# Tuning an antibody against bacterial ATP synthase subunit F

The antibody studied here covers a patch on subunit F of a bacterial ATP synthase. The patch consists of several helices, a piece of strand and the loops beside them. It is rich in aspartate and glutamate, with a few hydrophobic side chains among them.

Target sequence: MNKIYLIGDMHTVSAFRLAGVAGVVSDKTGVADCLEDVIAKGDAGIVAITSELAREIQEKITAMALSGALPVIVEIPGIDDAEGFGMSALGYVSEALGIAL

Starting antibody, heavy and light variable domains: VH: QVQLKQSDAELVKPGASVKISCKASGYTFTKGYIHWVKQKPEQGLDWIGYIDAEDGTAKYNEKFKDKVTLTADKSSSTASMHLNSLTSEDSAVYFCKRGSSEKDYWGQGTTLTVSS VL: DILMTQSHKFMSTSVGDRVSITCKASQDVSSYLAWYQQKPGRSPKVLIYSAILRRTGVPDRFTGSGSGTDFTLTISNVQSEDLTDYFCQQTKDLPYTFGVGTKLELK

The predicted pose of the binder on its target:
Amino acid sequence: MNKIYLIGDMHTVSAFRLAGVAGVVSDKTGVADCLEDVIAKGDAGIVAITSELAREIQEKITAMALSGALPVIVEIPGIDDAEGFGMSALGYVSEALGIAL
Amino acid sequence: QVQLKQSDAELVKPGASVKISCKASGYTFTKGYIHWVKQKPEQGLDWIGYIDAEDGTAKYNEKFKDKVTLTADKSSSTASMHLNSLTSEDSAVYFCKRGSSEKDYWGQGTTLTVSS
Amino acid sequence: DILMTQSHKFMSTSVGDRVSITCKASQDVSSYLAWYQQKPGRSPKVLIYSAILRRTGVPDRFTGSGSGTDFTLTISNVQSEDLTDYFCQQTKDLPYTFGVGTKLELK
């Protein structure tokens, strides 16, 4: 029930994997189904989703937030968005995990 | 097992309208999107649009927005594509599919032939 | 619209060979690129998604590479069942356009 899942693009998921955190790779065509799969596992406390993918399913995310149901959905920046600030992969992962709480 | 079962082939006259259906089974229909793709042998594949099966919101390739209307019926777990004002250019195989990469499931295709 | 160009409509090869099929996007699509295989009379099926990830059940001989605008599907040790059609698709921005396809045929 307290697991953290990440859904993101390949580059973001790869950065998390280098830091020992697993994620699910998706794109805009598949992110709704990916979220459904993660919820169906039944042990998610938090699902972090990169901003670009989250926007594709924004209404679904908003509805879940209003319901108060688990998992809590948290939007994080993708690594490609963050690299413009000179961050290392580990620095990015640390900041993104801080956002997810 | 996930299955998308499409309606049978259609032979229609120019100017008519047609509905192609896509019935989903083996998963929760309202939790995902249904995408539609057109295939002509010499022109390859065209992405038509998708529909959110939960709320019926659709997005269209601008190329098809005046030709196609997408709908979804939760009670029958069926997505449908309505094509209007048919011409020979609409003759093609039409597929429905889910949009997930690991969940890439396609219907069997529906052949539409528009013949004068 | 993002144009996806597969420069060779037809490619000839032999069983056991290594062949590379290319796809070029008209603008940056990052890693949002999928490769599909389609056999005659059948629906397409995804082989590679996110440019480099092999779908579960796809043989190791299929490898995706590239990012941004230039992408390659490589088939090592070509088998007779691989002599069919291959399409790329970008899923970065609407509309999610496909390449026109490459038919792999026996030399």
């Amino acid at each position: 029930m307290n697991k953290i899942y990440l859904i993101g693009d390949m580059h973001t998921v790869s950065a998390f994997r280098l830091a020992g955190v697993a994620g699910v790779v998706s794109d805009k065509t598949g992110v709704a189904d990916c979220l459904e799969d993660v919820i169906a596992k039944g042990d998610a406390g938090i699902v972090a989703i990169t901003s670009e993918l989250a926007r594709e399913i924004q209404e679904k995310i908003t509805a879940m937030a209003l319901s108060g149901a688990l998992p809590v959905i948290v939007e994080i920046p993708g690594i490609d968005d963050a690299e413009g600030f000179g961050m290392s992969a580990l620095g990015y992962v640390s900041e993104a995990l801080g956002i997810a709480l | 097992q996930v299955q998308l079962k499409q309606s049978d082939a259609e032979l229609v006259k120019p100017g008519a309208s047609v509905k192609i259906s896509c019935k989903a089974s083996g998963y929760t229909f309202t939790k995902g999107y249904i995408h539609w793709v057109k295939q002509k042998p010499e022109q390859g594949l065209d992405w038509i649009g998708y529909i959110d099966a939960e709320d019926g919101t659709a997005k269209y390739n601008e190329k098809f927005k005046d030709k196609v209307t997408l709908t979804a019926d939760k009670s029958s777990s069926t997505a449908s594509m309505h094509l209007n004002s048919l011409t020979s250019e609409d003759s093609a195989v039409y597929f429905c599919k889910r949009g997930s990469s690991e969940k890439d499931y396609w219907g069997q295709g529906t052949t539409l032939t528009v013949s004068s | 619209d993002i144009l996806m160009t597969q420069s060779h409509k037809f490619m000839s090869t032999s069983v056991g060979d290594r062949v590379s099929i290319t796809c070029k996007a008209s603008q940056d699509v990052s890693s949002y690129l999928a490769w599909y295989q389609q056999k005659p009379g059948r629906s397409p099926k995804v082989l590679i998604y996110s440019a480099i990830l092999r779908r579960t059940g796809v043989p190791d001989r299929f490898t995706g590479s590239g990012s941004g605008t230039d992408f390659t599907l490589t088939i090592s040790n070509v088998q007779s069942e691989d002599l069919t059609d291959y399409f790329c698709q970008q899923t970065k921005d609407l509309p999610y356009t496909f390449g026109v396809g490459t038919k792999l045929e026996l030399k």

Residues are numbered sequentially along each chain, not by a standard antibody scheme. All structures and binding effects here are computed, and none should be taken as a laboratory result. Each design mutates the best design so far and is compared with it.

## 1. Heavy Y50P and light Y32F

Heavy Y50, in CDR-H2, hydrogen-bonds to target E56. Light Y32, in CDR-L1, lies against target D9, D27, E52 and L53 and hydrogen-bonds to E52. They become proline and phenylalanine.

Predicted binding is sharply reduced, and both mutations are dropped. The model finds no reliable placement for the antibody. Each mutation removes a hydroxyl, and proline may also distort the backbone, but this design cannot separate their effects.

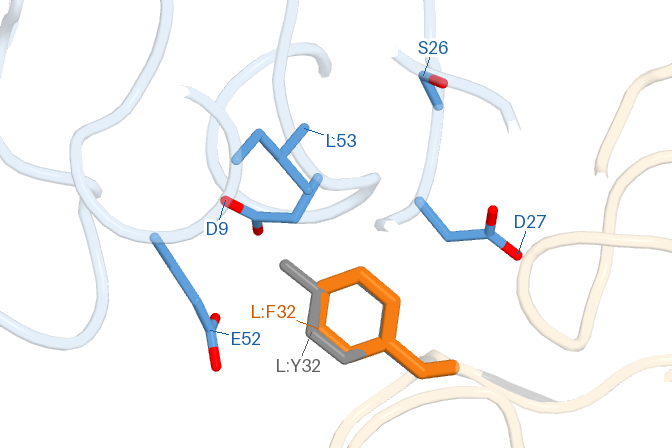
Light Y32F is overlaid on the earlier pose near target D9, S26, D27, E52 and L53, with the old side chain gray, the new one orange and target residues blue. The close-ups each come from a single predicted structure, whose polar contacts are dashed; the description keeps to bonds found in a majority of the models.

## 2. Heavy T57K and light S30R

Both mutations add positive charge. Heavy T57, in CDR-H2, has no lasting contact with the target, and light S30, in CDR-L1, only grazes target D80.

Predicted affinity is higher, making this the best design so far. Heavy K57 forms a salt bridge with target E59, and light R30 pairs with target E52 and D81. Long basic side chains probably reach carboxylates that the short originals could not, though either mutation might supply most of the gain.

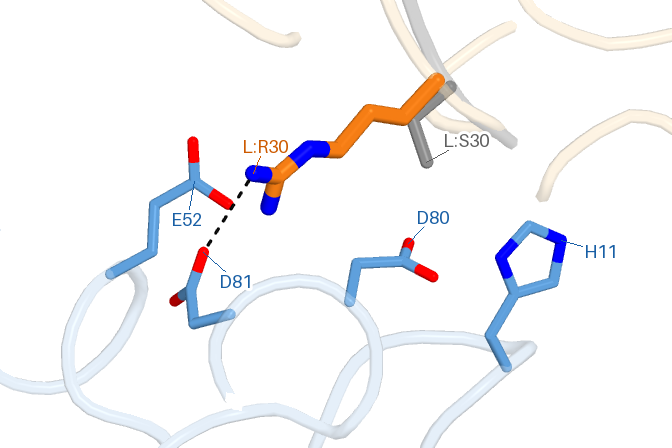
Light S30R is shown with target H11, E52, D80 and D81.

## 3. Light S31T

Light S31, in CDR-L1, just brushes target M10. Threonine keeps its hydroxyl and adds a methyl group.

The mutation is predicted to be beneficial and is carried forward. Light T31 rests against target M10 and H11, while heavy H35 loses a hydrogen bond to the backbone of target T29. The methyl probably fills a small gap at this less charged part of the surface.

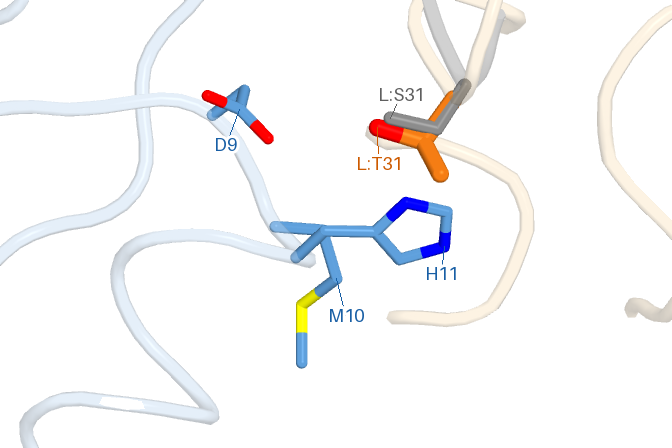
Light S31T appears beside target D9, M10 and H11.

## 4. Light T91Q and light K92N

These neighbors sit in CDR-L3. Light T91 hydrogen-bonds to target D27 and fits against D27 and T29. Light K92 forms a salt bridge with target E52 and a hydrogen bond from its backbone to target K28.

By the model, this design is much less likely to bind, so neither mutation stays. Light Q91 touches only target T29. Light N92 keeps the backbone bond but loses E52, and light D93 loses its salt bridge with target K28. New contacts from heavy K57, S100 and S101 do not compensate. Glutamine may be too long to sit against the target loop as threonine does, but its role is not isolated.

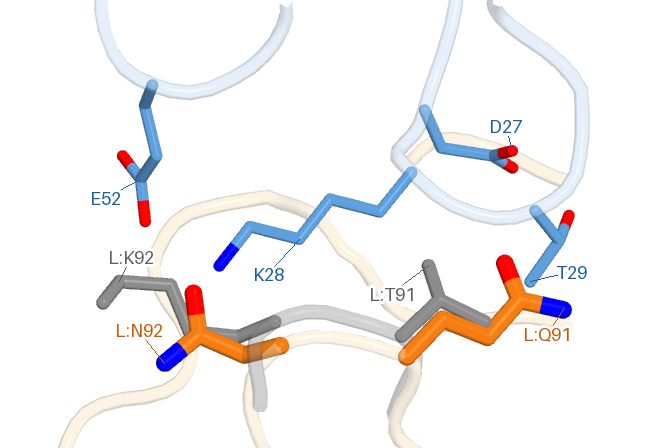
Light T91Q and K92N are drawn with target D27, K28, T29 and E52.

## 5. Heavy S101Y and light A51T

Neither heavy S101, in CDR-H3, nor light A51, in CDR-L2, holds a consistent contact with the target. Both become larger residues bearing a hydroxyl.

Predicted binding is improved, and both mutations join the best design so far. Heavy Y101 lies on target D27 and hydrogen-bonds to D27 and T29, whereas light T51 still makes no lasting contact. The tyrosine is the likelier cause, offering the loop both a broad ring and a polar tip, but it is not tested alone.

The surrounding contacts also shift. Heavy Y33 gains a backbone hydrogen bond to target D33, heavy H35 regains its bond to target T29, and heavy K59 pairs with target E56. Salt bridges disappear between heavy R98 and target D33, light R30 and target D81, and light K92 and target E52.

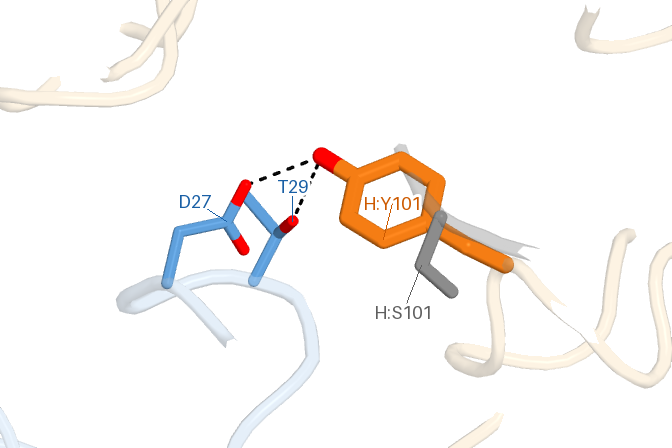
Heavy S101Y is shown next to target D27 and T29.

## 6. Light Y32D

Light Y32 now rests on target D9, D27 and E52, still hydrogen-bonding to E52. Aspartate replaces the ring with a short acid.

Predicted affinity is lower, and the tyrosine stays. Light D32 touches only target D27, and light R30 loses the salt bridges it had been making with target D9 and D80. Lost packing and repulsion from the surrounding acids probably both contribute.

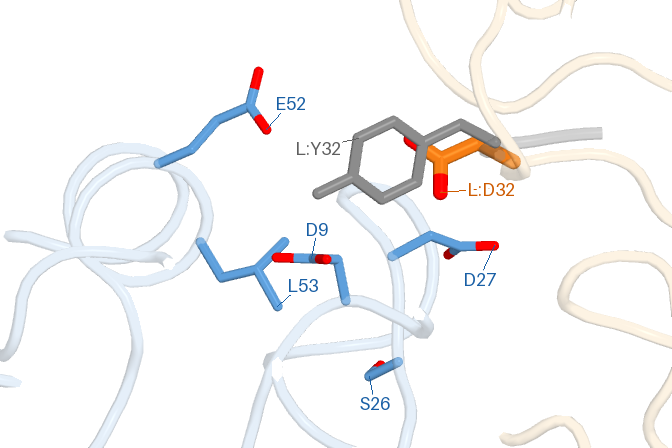
Light Y32D is drawn among target D9, S26, D27, E52 and L53.

## 7. Heavy G99D

Heavy G99, in CDR-H3, makes only glancing contact with target T29, G30 and D33. The mutation gives it an acidic side chain.

This is predicted to be strongly deleterious and is discarded. No dependable bound structure emerges. Glycine may allow a close approach to the target loop, where aspartate would add bulk and place a negative charge near target D33.

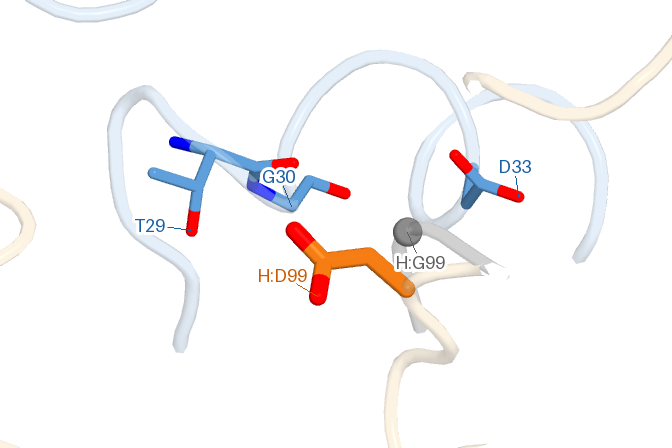
Heavy G99D is superimposed on the earlier pose with target T29, G30 and D33.

## 8. Heavy G32A and light K92D

Heavy G32, in CDR-H1, lightly touches target D33 and E36. Light K92 now holds the target only through its backbone bond to K28. One mutation adds a methyl, and the other reverses a charge.

Predicted binding is essentially unchanged, and the pair is not adopted. Heavy A32 skims target D33, and heavy G99 gains a backbone hydrogen bond to it. Light D92 keeps its backbone bond, which needs no particular side chain, but sits near the like charge of target E52. Light R30 loses target D9 and D80, and light Y32 loses its hydrogen bond to E52. The contacts do not explain why these losses cost so little.

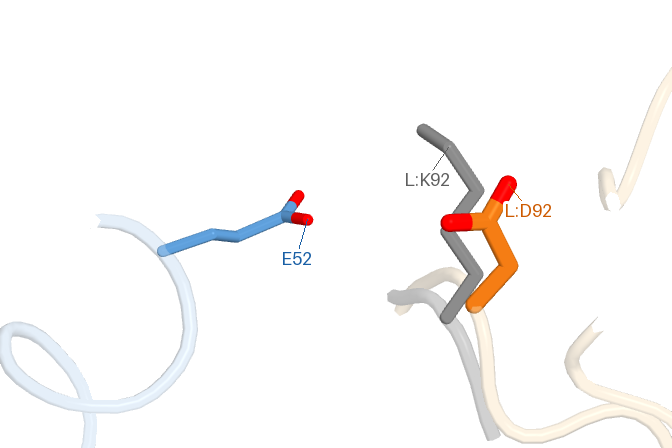
Light K92D is shown near target E52.

## 9. Light Y32F and light I52M

Light Y32 covers target D9, D27 and E52 and hydrogen-bonds to E52. Light I52, in CDR-L2, leans on target M10.

The pair is predicted to be neutral, so the best design so far stands. Light F32 covers the same residues without the hydrogen bond, and light M52 still meets target M10. The ring at light position 32 seems to matter more than its hydroxyl. That points toward heavy Y50P as the problem in design 1, although the antibody has changed since then.

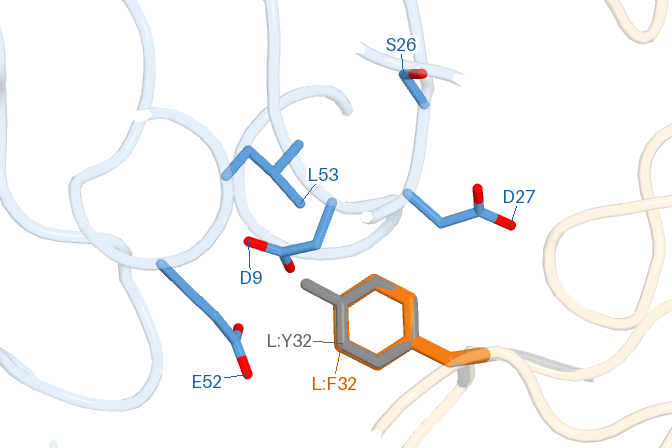
Light Y32F appears with target D9, S26, D27, E52 and L53.

## 10. Heavy G32E

Heavy G32, at the fringe of target D33 and E36, now becomes glutamate.

Predicted affinity is far lower, and the glycine is retained. The model cannot settle on a complex. Alanine was tolerated here in design 8, so the likely trouble is glutamate's greater size, its negative charge beside an acidic helix, or both.

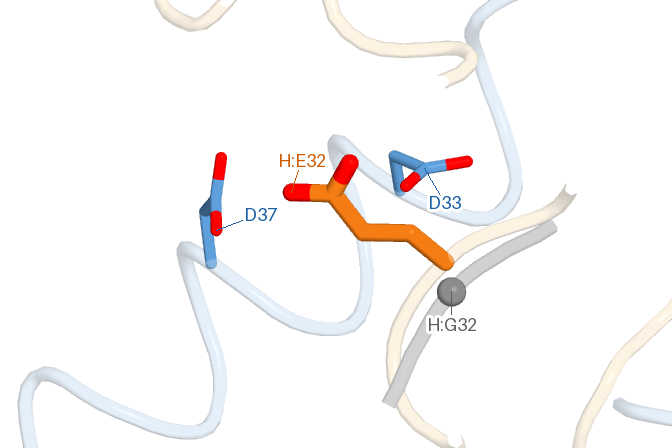
Heavy G32E is laid over the earlier pose beside target D33 and D37.

## 11. Heavy S100K

Heavy S100, in CDR-H3, sits against target D33. Lysine brings a long, positively charged side chain to that spot.

The design is far less likely to bind, by the model, and is set aside. It has no reliable bound arrangement to inspect. Lysine may simply lack room here: an opposite charge nearby helps only if the side chain fits.

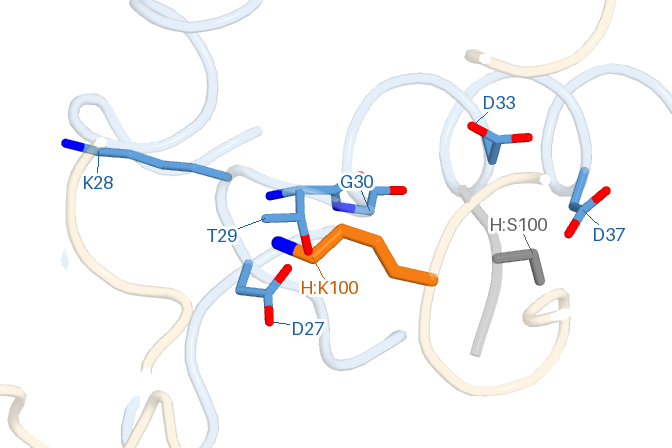
Heavy S100K is placed on the earlier pose among target D27, K28, T29, G30, D33 and D37.

## 12. Heavy Y33W and light L53I

Heavy Y33, in CDR-H1, lies on target A32 and I57 and makes a backbone hydrogen bond to D33. Light L53, in CDR-L2, contacts target M10 and V25.

Predicted affinity is about the same, and neither mutation is kept. Heavy W33 preserves the tyrosine's contacts and adds target E56. Light I53 retains V25 but loses M10, and light Y96 loses its packing on target K28 and its hydrogen bond to E56. Both sites appear to accept a similar side chain, though gains and losses could be canceling.

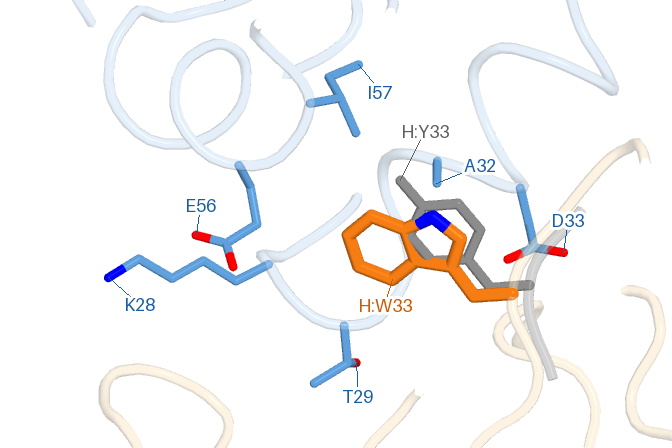
Heavy Y33W is shown with target K28, T29, A32, D33, E56 and I57.

## 13. Light Y32R and light L53M

Arginine replaces the light Y32 ring that rests on target D9, D27 and E52. Methionine replaces light L53, which touches target M10 and V25.

Predicted binding is greatly reduced, and both mutations are left behind. The model gives no trustworthy complex. Arginine matches the local acids in charge but may not reproduce the ring's fit, which would agree with the phenylalanine and aspartate results. A contribution from methionine cannot be excluded.

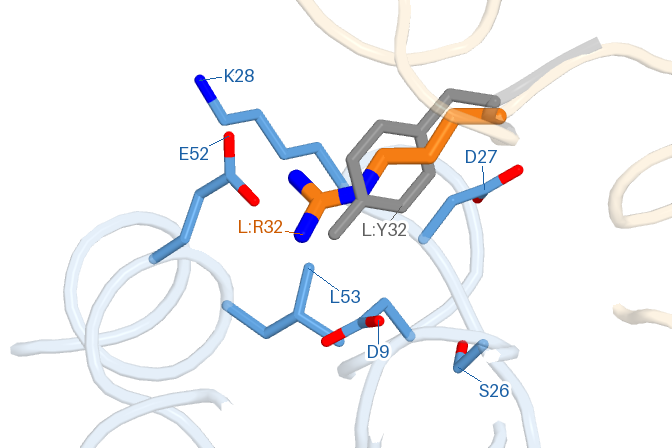
Light Y32R is overlaid on the earlier pose with target D9, S26, D27, K28, E52 and L53.

## 14. Heavy H35F

Heavy H35, in CDR-H1, presses against target T29 and hydrogen-bonds to its backbone. Phenylalanine offers a larger ring with no polar atoms.

The mutation is predicted to be highly deleterious, and the histidine stays. No convincing bound structure is found. Design 3 improved despite losing this hydrogen bond, so crowding or disturbed packing within the antibody may matter more than the bond alone.

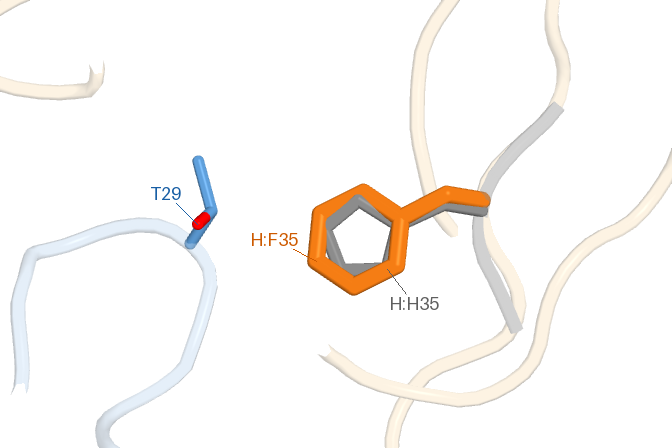
Heavy H35F is superimposed on the earlier pose next to target T29.

## 15. Light I52R and light L53F

Light I52 touches target M10, and light L53 touches M10 and V25. They become a long basic residue and an aromatic one.

Predicted binding is reduced, and the pair is rejected. Light R52 still meets target M10 and adds a hydrogen bond to S14, while light F53 keeps both of the leucine's partners. These contacts do not account for the decline. Charge or extra bulk may suit this hydrophobic spot poorly.

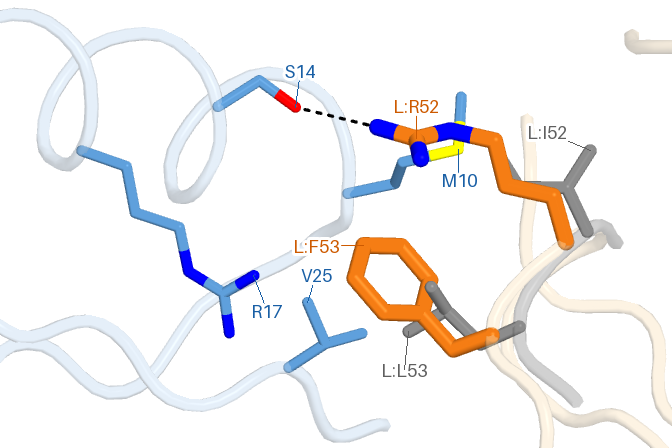
Light I52R and L53F are drawn with target M10, S14, R17 and V25.

## What this target wants from a binder

The best overall is design 5, with predicted binding much improved over the start and a confidently modelled interface. It carries heavy T57K and S101Y and light S30R, S31T and A51T.

Final sequences: VH: QVQLKQSDAELVKPGASVKISCKASGYTFTKGYIHWVKQKPEQGLDWIGYIDAEDGKAKYNEKFKDKVTLTADKSSSTASMHLNSLTSEDSAVYFCKRGSYEKDYWGQGTTLTVSS VL: DILMTQSHKFMSTSVGDRVSITCKASQDVRTYLAWYQQKPGRSPKVLIYSTILRRTGVPDRFTGSGSGTDFTLTISNVQSEDLTDYFCQQTKDLPYTFGVGTKLELK

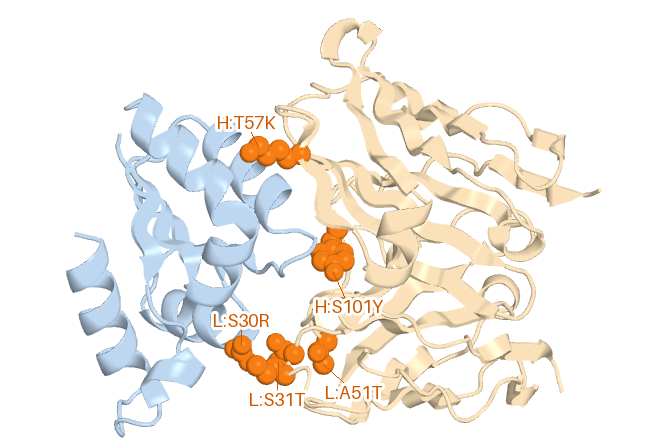
The whole final complex is shown with the target pale blue, the binder pale orange and the side chains that differ from the start as orange spheres.

The predictions favor a close, polar fit around the target loop from D27 to G30. Heavy H35 and Y101 and light T91, D93 and Y96 line it, with small residues at heavy positions 99 and 100. Aromatic rings cover the neighboring surface: tyrosine or phenylalanine at light 32, tyrosine or tryptophan at heavy 33, and heavy Y50 at target E56.

Basic side chains are favored where they have room to reach an acid. Light R30 meets target D9, E52 and D80, while heavy K57, K59 and K103 meet target E59, E56 and D37, respectively. Around target M10, H11 and V25, the model prefers threonine at light 31 and medium-sized aliphatic residues at light 52 and 53.

The predictions argue against acids at heavy 32, heavy 99 and light 32, lysine at heavy 100, and phenylalanine at heavy 35. Heavy Y50P and light T91Q, Y32R and I52R are also suspect, though each is tested only alongside another mutation. Even on this acidic surface, positive charge appears to help only where it preserves the fit.